# Side-chain swaps in a nanobody against a BlaI/MecI/CopY regulator

The starting design is a 125-residue nanobody that lies across the strands and neighbouring loops of its target, a BlaI/MecI/CopY family transcriptional regulator from a Spirochaetota bacterium. All structures and outcomes here are computed, not measured.

Target sequence: MSRKLLNDLSKRERQIMNIVYRMRNASAKEIQEKIPDPPGYSTIRKLLNILENKGFLKHIKIGLKYIYSPTISRKKAMRSALRQLLETYFDNSIEDAVSALIELKSGDLSDREFNNLISHIEKTRESEEL

Starting design: QVQLVESGGGSVQAGGSLRLSCAASGKIYDDALFGWFRQAPGKEREGVAALYPYPISPYYADSVKGRFTVSLDNAKNTVYLQMNSLKPEDTALYYCAAFEVGDEDEDGLELEEYWGQGTQVTVSA

A model of the two together, with the target as the first chain:
């Protein structure tokens, strides 16, 4: 229940969470430096307090600085985002989603990346056939 | 799951140096923030330094900046705190800590804290 998460965040709250997930942890100043069209520092601190009260962030204090980290793992957040993407645009079709990703990256995949993807797919199939 | 073991504490005179070590068991470096904390008698525990390994991003309290350096040896799963130009005010019990998000699917609030036992640092005038 406490995991009804990124769907209900405001635009600014979501921007902050994306920054913290990308950086793994961040101070308020680091967040202000990376957020597009940055609001003032006091506004960043208020948003961080809101996110902490909502249970999305925790901090540690080093000297006088707060260093924020997400409370939900990057892996779990990634799975939730992928599930929502599949449901919203692909009717939960993994084949359609993978096809779209391959088309999006056409020409950008190296031979190594392609071979790695094929190998991962084959290993997954073999595990399921046990 | 993760265990932290500090070593390297001791007594030195002001101006001296010590190097604290924090050995971590288990696989922790992908997602964890490491921190060094200290507590002097009668005072609150305070964060002194922290390090995120990838990309390496160190944080320091102003009171130790320029004197203390946090670093990581991936091959040994060990975080260090090099303490130079020590002052009597640095006398404290020093703790290593790790903060990571666990993989529990059921909870949603999964930030895990791991703490060492502490190692004493005493700096004589």
């Amino acid at each position: 229940m406490s995991r009804k998460l990124l769907n209900d965040l405001s635009k600014r709250e979501r921007q902050i969470m994306n920054i913290v997930y990308r950086m793994r942890n961040a101070s308020a100043k680091e967040i202000q430096e990376k957020i597009p069209d940055p609001p003032g520092y006091s506004t960043i601190r208020k948003l961080l307090n809101i996110l902490e009260n909502k249970g999305f962030l925790k901090h540690i204090k080093i000297g006088l600085k707060y260093i924020y980290s997400p409370t939900i793992s990057r892996k779990k957040a990634m799975r939730s985002a992928l599930r929502q993407l599949l449901e919203t645009y692909f009717d939960n079709s993994i084949e359609d989603a993978v096809s779209a990703l391959i088309e999006l990256k056409s020409g950008d995949l190296s031979d190594r990346e392609f071979n790695n993807l094929i190998s991962h797919i084959e290993k997954t199939r073999e595990s399921e056939e046990l | 799951q993760v265990q932290l073991v500090e070593s390297g504490g001791g007594s030195v005179q002001a101006g001296g140096s010590l190097r604290l070590s924090c050995a971590a068991s288990g696989k922790i470096y992908d997602d964890a923030l490491f921190g060094w904390f200290r507590q002097a008698p009668g005072k609150e525990r305070e964060g002194v330094a922290a390090l995120y390994p990838y990309p390496i991003s160190p944080y320091y309290a102003d009171s130790v900046k320029g004197r203390f350096t946090v670093s990581l040896d991936n091959a040994k799963n060990t975080v260090y705190l090099q303490m130079n130009s020590l002052k009597p005010e640095d006398t404290a019990l020093y703790y290593c800590a790790a903060f990571e998000v666990g993989d529990e699917d059921e909870d949603g609030l999964e930030l895990e804290e791991y703490w060492g036992q502490g190692t004493q640092v005493t700096v004589s005038a």

Numbering runs sequentially along each chain, without an antibody scheme. The binder's L33 and F99 rest on target I60, and its A50 on target I62, while framework G47 makes a backbone hydrogen bond with target G63. In CDR2, Y52 and Y59 hydrogen-bond to target R24 and E30, respectively. CDR3 also reaches target K58 and the stretch from I72 to K76.

Every swap is in the binder. Each round is built on, and compared with, the best design so far, called the reference.

## Round 1: A50N + D103Q

A50 in CDR2 sits against target I62, and D103 in CDR3 forms a salt bridge with target K75. What happens when both become amides?

Prediction: The variant is predicted to bind far worse, and it cannot be placed reliably on the target. A larger, polar residue may fit badly against I62, or the salt bridge may matter; this round alone cannot tell.

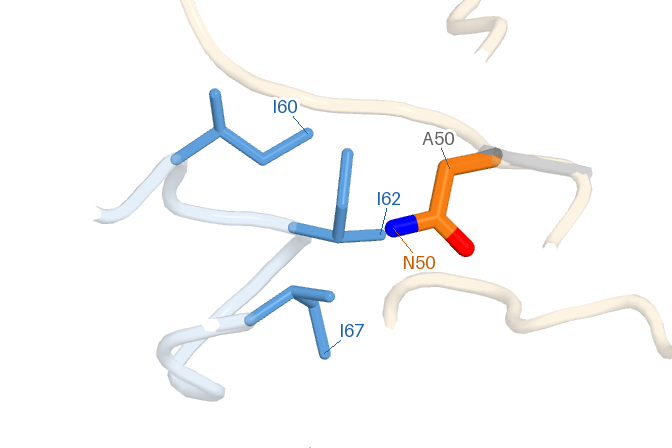
A50N, laid onto the earlier pose, with the old side chain gray, the new one orange and target I60, I62 and I67 blue. Each close-up shows one of several predicted models, with close polar atoms joined by dashes; the text counts only contacts that most of the models share.

## Round 2: L33Y

L33 in CDR1 touches target N25 and I60. How does an aromatic ring fare here?

Prediction: The swap is predicted to be harmless, and the reference stays. Y33 keeps target I60 and trades N25 for K58 and S69. Some packing elsewhere is lost, perhaps offsetting the ring's longer reach.

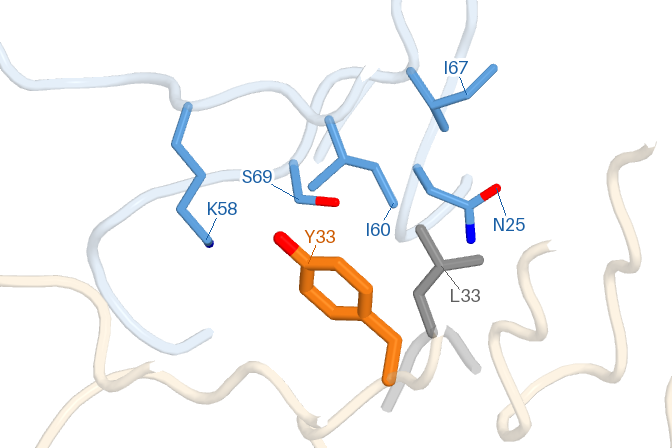
L33Y among target N25, K58, I60, I67 and S69.

## Round 3: D105E

The backbone of D105 in CDR3 hydrogen-bonds to target K76. Does a longer acid change anything?

Prediction: Binding is predicted to stay about the same. E105 only grazes K76, so that bond probably contributes little.

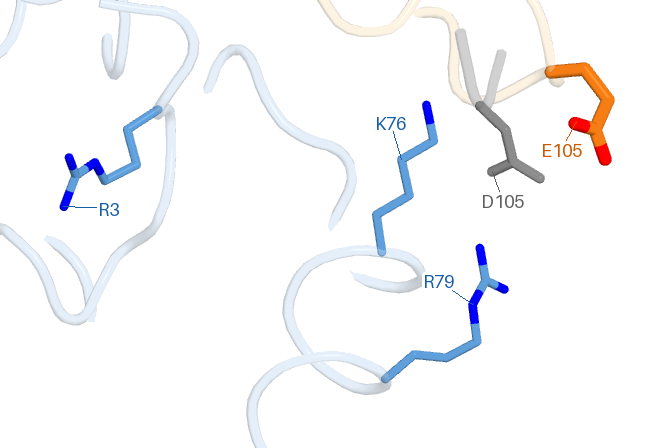
D105E with target R3, K76 and R79.

## Round 4: D103Q

D103 pairs with target K75. What if its charge is removed while A50 stays in place?

Prediction: On its own, this swap is predicted to be harmless. Q103 loses the salt bridge and just brushes target S73. The bridge appears dispensable, which points to A50N as the likely problem in round 1.

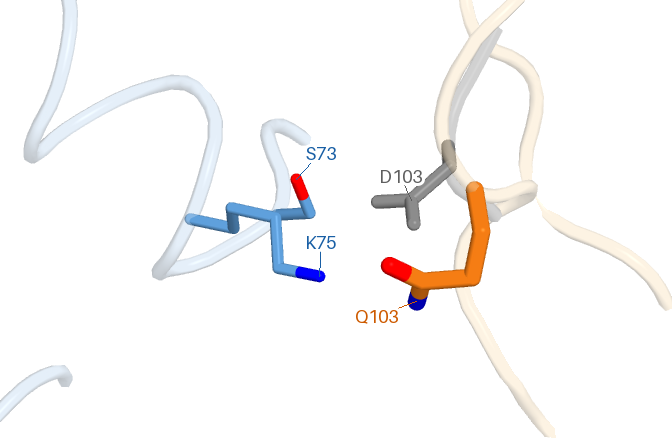
D103Q beside target S73 and K75.

## Round 5: E106T

E106 in CDR3 makes glancing contact with target R3 and K76. What does a short, neutral threonine do?

Prediction: No real change in binding is predicted. T106 has no lasting contact with the target, suggesting that the acid is too loosely engaged to be missed.

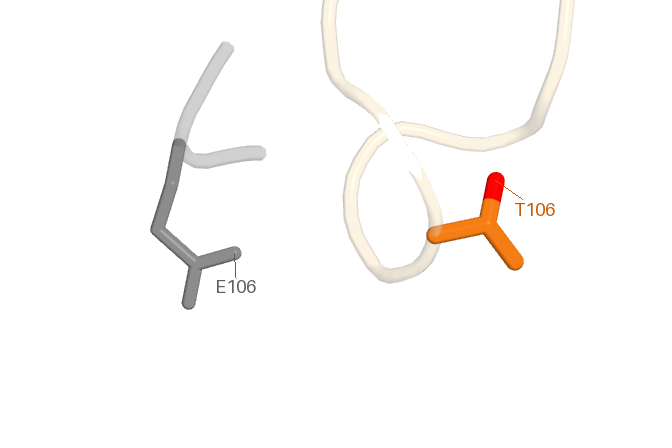
E106T, with the old binder laid onto the new pose and no target residue near enough to draw.

## Round 6: L33V + D107Y + G108Q + L109S

L33 rests on target N25 and I60. In CDR3, D107 skims target R3, L109 skims target T71, and G108 has no steady partner. How do these swaps fare together?

Prediction: The set is predicted to be harmful. The binder shifts, with Y107 against target R3 and S109 bonded to the backbone of target T71, while Q108 stays free. V33 keeps target I60 but loses N25. Valine may be too short, though no swap is isolated.

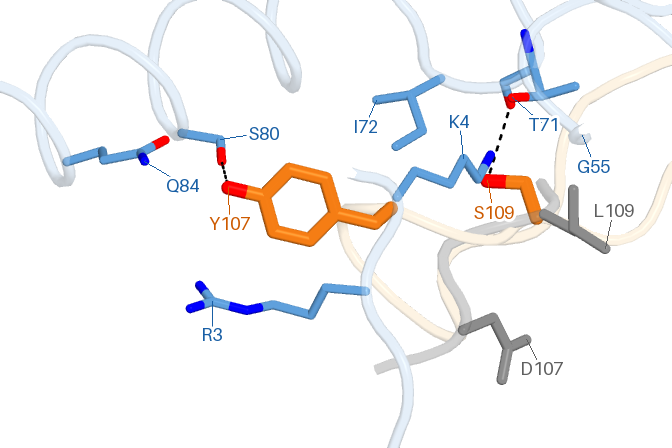
L109S and D107Y with target residues including R3, G55, T71 and I72.

## Round 7: E110W + E113W

In CDR3, E110 lightly touches target T71 and E113 has no regular contact. What comes of making both tryptophan?

Prediction: The pair is predicted to bind worse. No dependable pose emerges, so contacts cannot explain the result. Adding bulky rings while removing charge might disturb the loop.

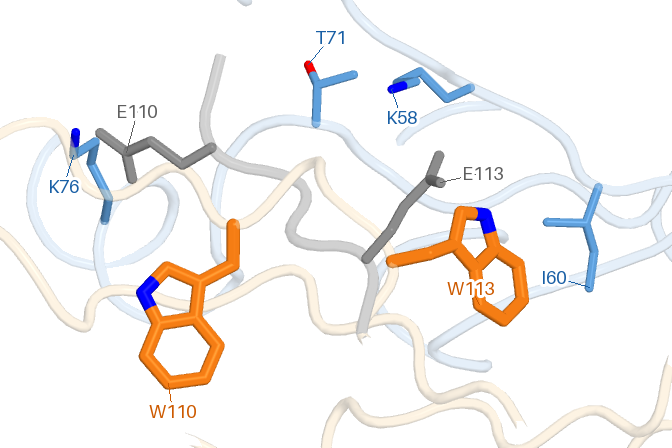
E110W and E113W, laid onto the earlier pose, with target K58, I60, T71 and K76.

## Round 8: A50G + D107Y + G108A + L109Y

A50 meets target I62, D107 and L109 graze target R3 and T71 respectively, and G108 is unengaged. What if position 50 shrinks while the others grow?

Prediction: This variant is predicted to bind far worse, and its placement is uncertain. Losing alanine's methyl group could leave a gap at I62, but the CDR3 swaps may share the blame.

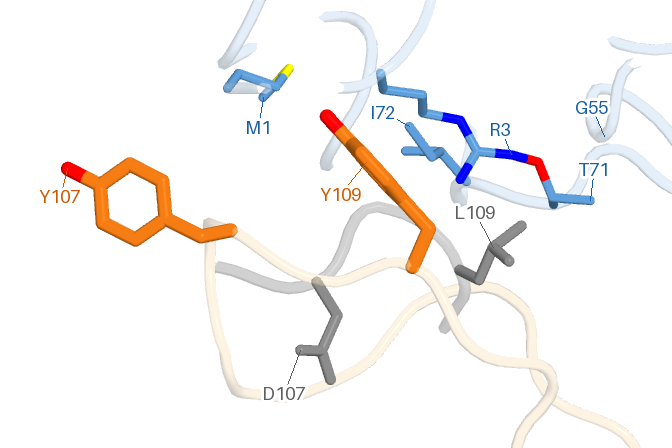
L109Y and D107Y with target M1, R3, G55, T71 and I72.

## Round 9: V101P

V101 in CDR3 lies against target I72 and S73. How does proline do in its place?

Prediction: V101P is predicted to be helpful, and the variant replaces the starting design as the reference. P101 keeps both contacts and adds target T71. Binder D31 gains a hydrogen bond to the backbone of target R74, and the backbone of binder G108 gains one to T71. Proline restricts backbone rotation, so it may hold CDR3 in a shape that matches this target loop.

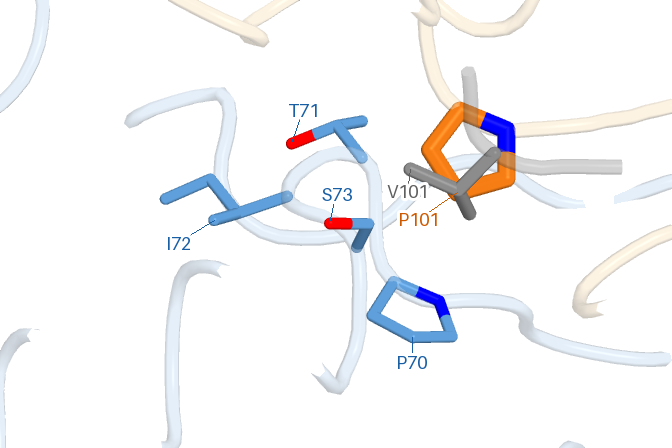
V101P alongside target P70, T71, I72 and S73.

## Round 10: G108D

The backbone of G108 now bonds to target T71. What follows from adding an acidic side chain?

Prediction: The effect is predicted to be neutral. D108 loses steady contact, while binder L109 settles on target I72, possibly compensating.

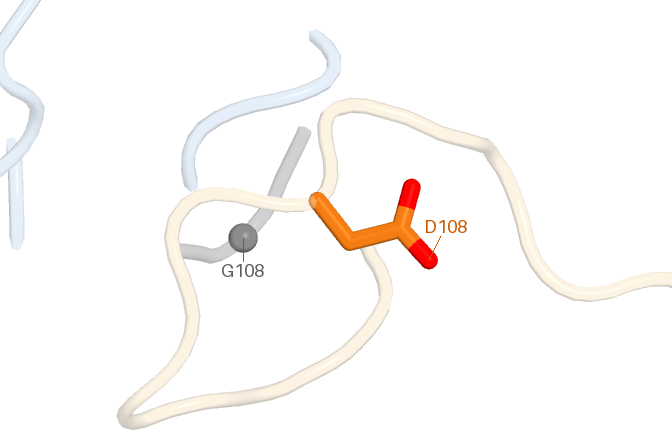
G108D, with the old binder laid onto the new pose and no target residue within drawing range.

## Round 11: Y52R + G108S

Y52 leans on target R24 and N25, and G108 has its backbone bond to target T71. What do arginine and serine do here?

Prediction: Together they are predicted to bind better, and both enter the reference. R52 forms a salt bridge with target E30 and hydrogen-bonds to the backbone of target M23 and N25. Binder L33 picks up target N25 and I67, while S108 only brushes T71. Arginine's charge and hydrogen-bond donors plausibly suit this polar patch, although it is not tested alone.

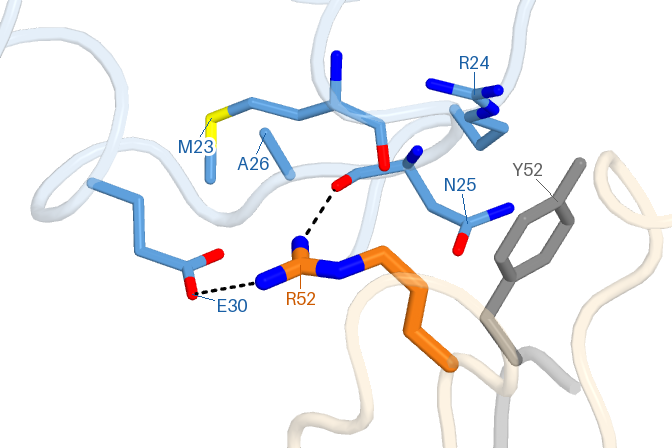
Y52R with target M23, R24, N25, A26 and E30.

## Round 12: E104D + S108E

E104 in CDR3 forms salt bridges with target K75 and R79, and S108 skims target T71. What if one acid is shortened and another added?

Prediction: The swaps are predicted to be harmless, with no gain. D104 gives up the bridges and bonds through its backbone to target K76, E108 finds no partner, and binder E110 loses its bridge to target K58. Such charge pairs may be worth little where water competes for them.

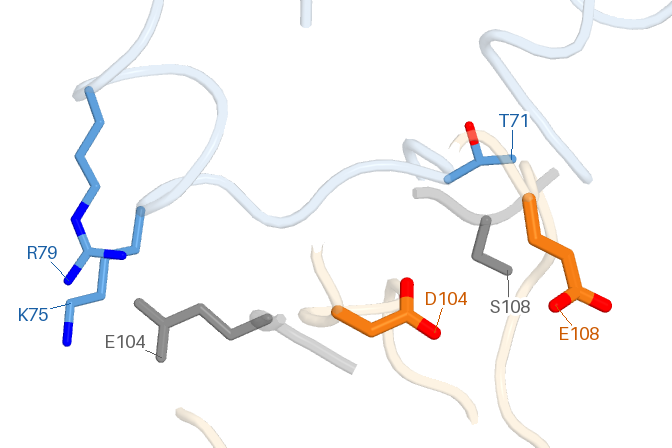
E104D and S108E with target T71, K75 and R79.

## Round 13: G102N

G102 in CDR3 bonds to target T71, backbone to backbone. Does giving it a side chain matter?

Prediction: The variant is predicted to bind about as well as the reference. N102 keeps that bond and adds another to the backbone of target S73. Salt bridges to target K75 and K58 disappear, again with no apparent net cost.

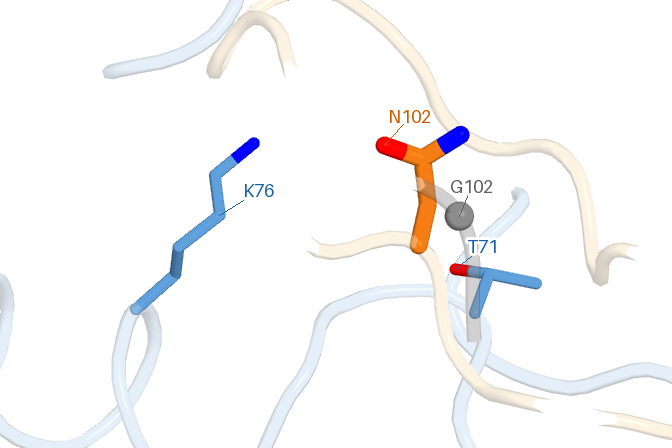
G102N near target T71 and K76.

## Round 14: S108E + L109P

S108 grazes target T71, and L109 rests on target G55. How does the loop take an acid followed by a proline?

Prediction: Predicted binding hardly moves, so the reference stands. P109 lies on target T71 and I72, and E108 just reaches target M1. The new packing may balance contacts lost at target R24, K58 and K75.

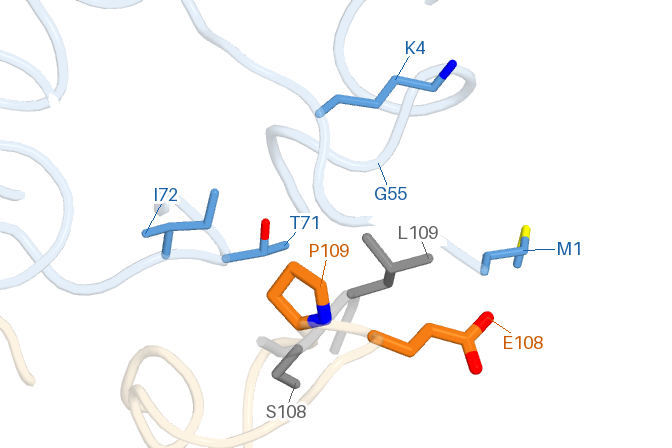
L109P and S108E with target M1, K4, G55, T71 and I72.

## Round 15: D31I + G102E

D31 in CDR1 lies against target R24, and G102 pairs with the backbone of target T71. What happens when the first loses a charge and the second gains one?

Prediction: The combination is predicted to be harmful. E102 keeps the backbone bond, but I31 has no stable contact, and binder Y54 also loses its packing against R24. A hydrophobic residue may suit that arginine less than an acid does, though the two swaps cannot be separated.

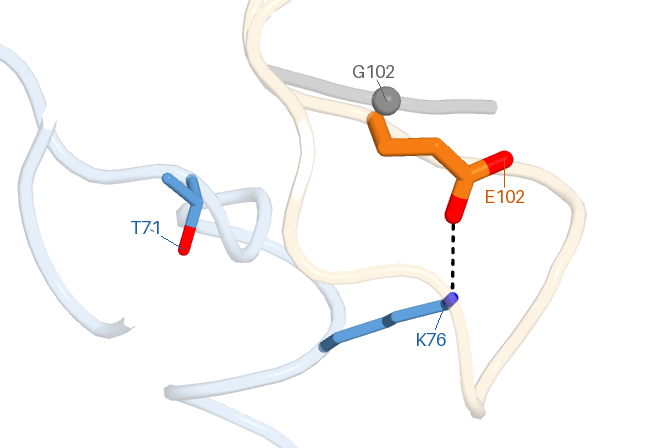
G102E with target T71 and K76.

## Round 16: D30E + R52S + S108E + E110V

Binder D30, R52 and E110 form salt bridges with target R24, E30 and K58, respectively. R52 also holds target M23 and N25, and S108 skims target T71. What does replacing all four do?

Prediction: The variant is predicted to bind better and becomes the reference. S52 nestles against target N25 and hydrogen-bonds to it, and binder L109 gains target I72. Binder E30 only brushes target R24, V110 grazes target T71, and E108 is free. With those bridges and the backbone bond of binder G102 gone, the contacts do not readily explain the gain.

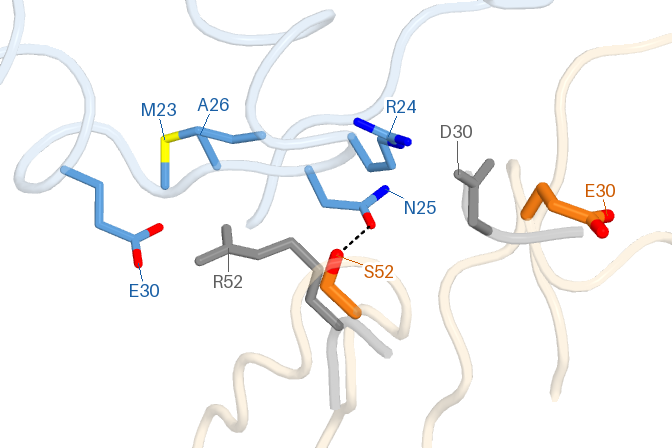
Binder swaps R52S and D30E with target M23, R24, N25, A26 and E30.

## Round 17: E30T + L33M + S52L + Y59M

Binder E30 grazes target R24, and L33 touches target N25, I60 and I67. S52 and Y59 both hydrogen-bond to N25, and Y59 also bonds to target E30 and rests on I67. How does a less polar set fare?

Prediction: It is predicted to bind worse. M59 lies on target I62, K65 and I67, M33 keeps only I60, L52 scarcely reaches N25, and T30 is unengaged. Leucine and methionine cannot replace hydroxyl hydrogen bonds, a plausible cause that this round does not isolate.

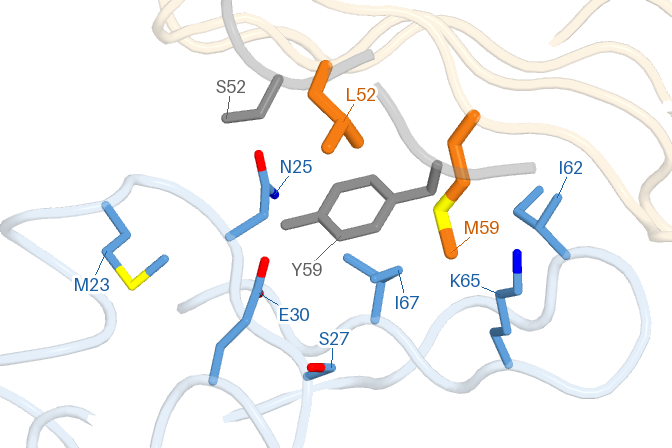
Y59M and S52L with target residues including N25, E30, I62, K65 and I67.

## Round 18: L33M + Y54S + G102P + L111I

L33 contacts target N25, I60 and I67, and Y54 in CDR2 leans on target R24. G102 skims target T71, while L111 in CDR3 meets target K58 and S69. What is the joint effect of these swaps?

Prediction: They are predicted to be harmful. M33 keeps the same partners, and S54 retains a backbone bond to R24 but loses the ring's packing. The backbone of P102 bonds to target K76, and I111 trades S69 for T71. The lost packing may be responsible, but no single swap can be blamed.

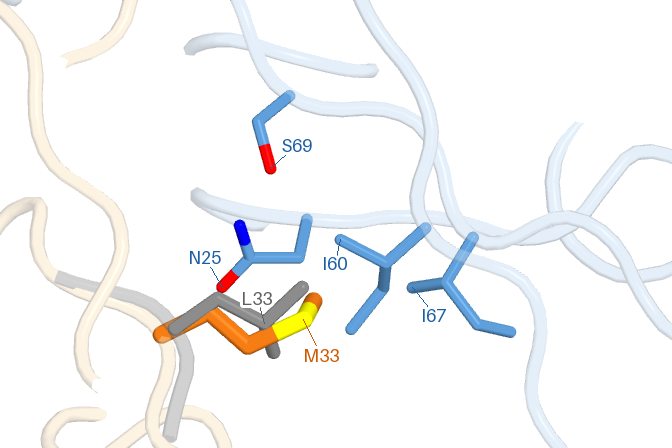
L33M among target N25, I60, I67 and S69.

## The final design

The best design is the reference from round 16, which differs from the start by D30E + Y52S + V101P + G108E + E110V. It is predicted to bind far better than the starting design, with moderate confidence in the modelled interface.

Final sequence: QVQLVESGGGSVQAGGSLRLSCAASGKIYEDALFGWFRQAPGKEREGVAALSPYPISPYYADSVKGRFTVSLDNAKNTVYLQMNSLKPEDTALYYCAAFEPGDEDEDELVLEEYWGQGTQVTVSA

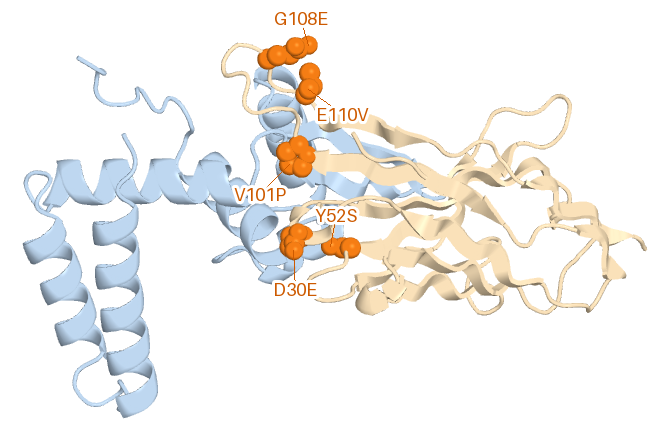
The whole final complex, with the target pale blue, the binder pale orange and side chains that differ from the start as orange spheres.

## What does this target want from a binder?

The predictions favor hydrophobic cover for the target's strand isoleucines: binder L33 and F99 on I60, A50 on I62, and L33 and Y59 on I67. Alanine looks the safest choice at 50, while 33 also tolerates tyrosine. Backbone bonds from framework G47 and Y60 to target G63 and K65 flank this patch.

Around target R24, N25 and E30, the favored designs combine hydrogen bonding with aromatic packing, using serine or arginine at binder position 52 and tyrosines at 54 and 59. In CDR3, proline at 101 against target T71 to S73 is the only swap predicted to help on its own. Binder L109 and L111 extend the packing to target G55, K58 and S69.

The predictions give little reason to chase salt bridges with the CDR3 acids, and position 108 accepts several side chains. They argue against changing A50, placing tryptophans at 110 and 113, putting aliphatic side chains at 31, 52 or 59, removing the ring at 54, or using valine or methionine at 33. Each of these warnings comes from combined swaps, and the one against A50N is the best supported.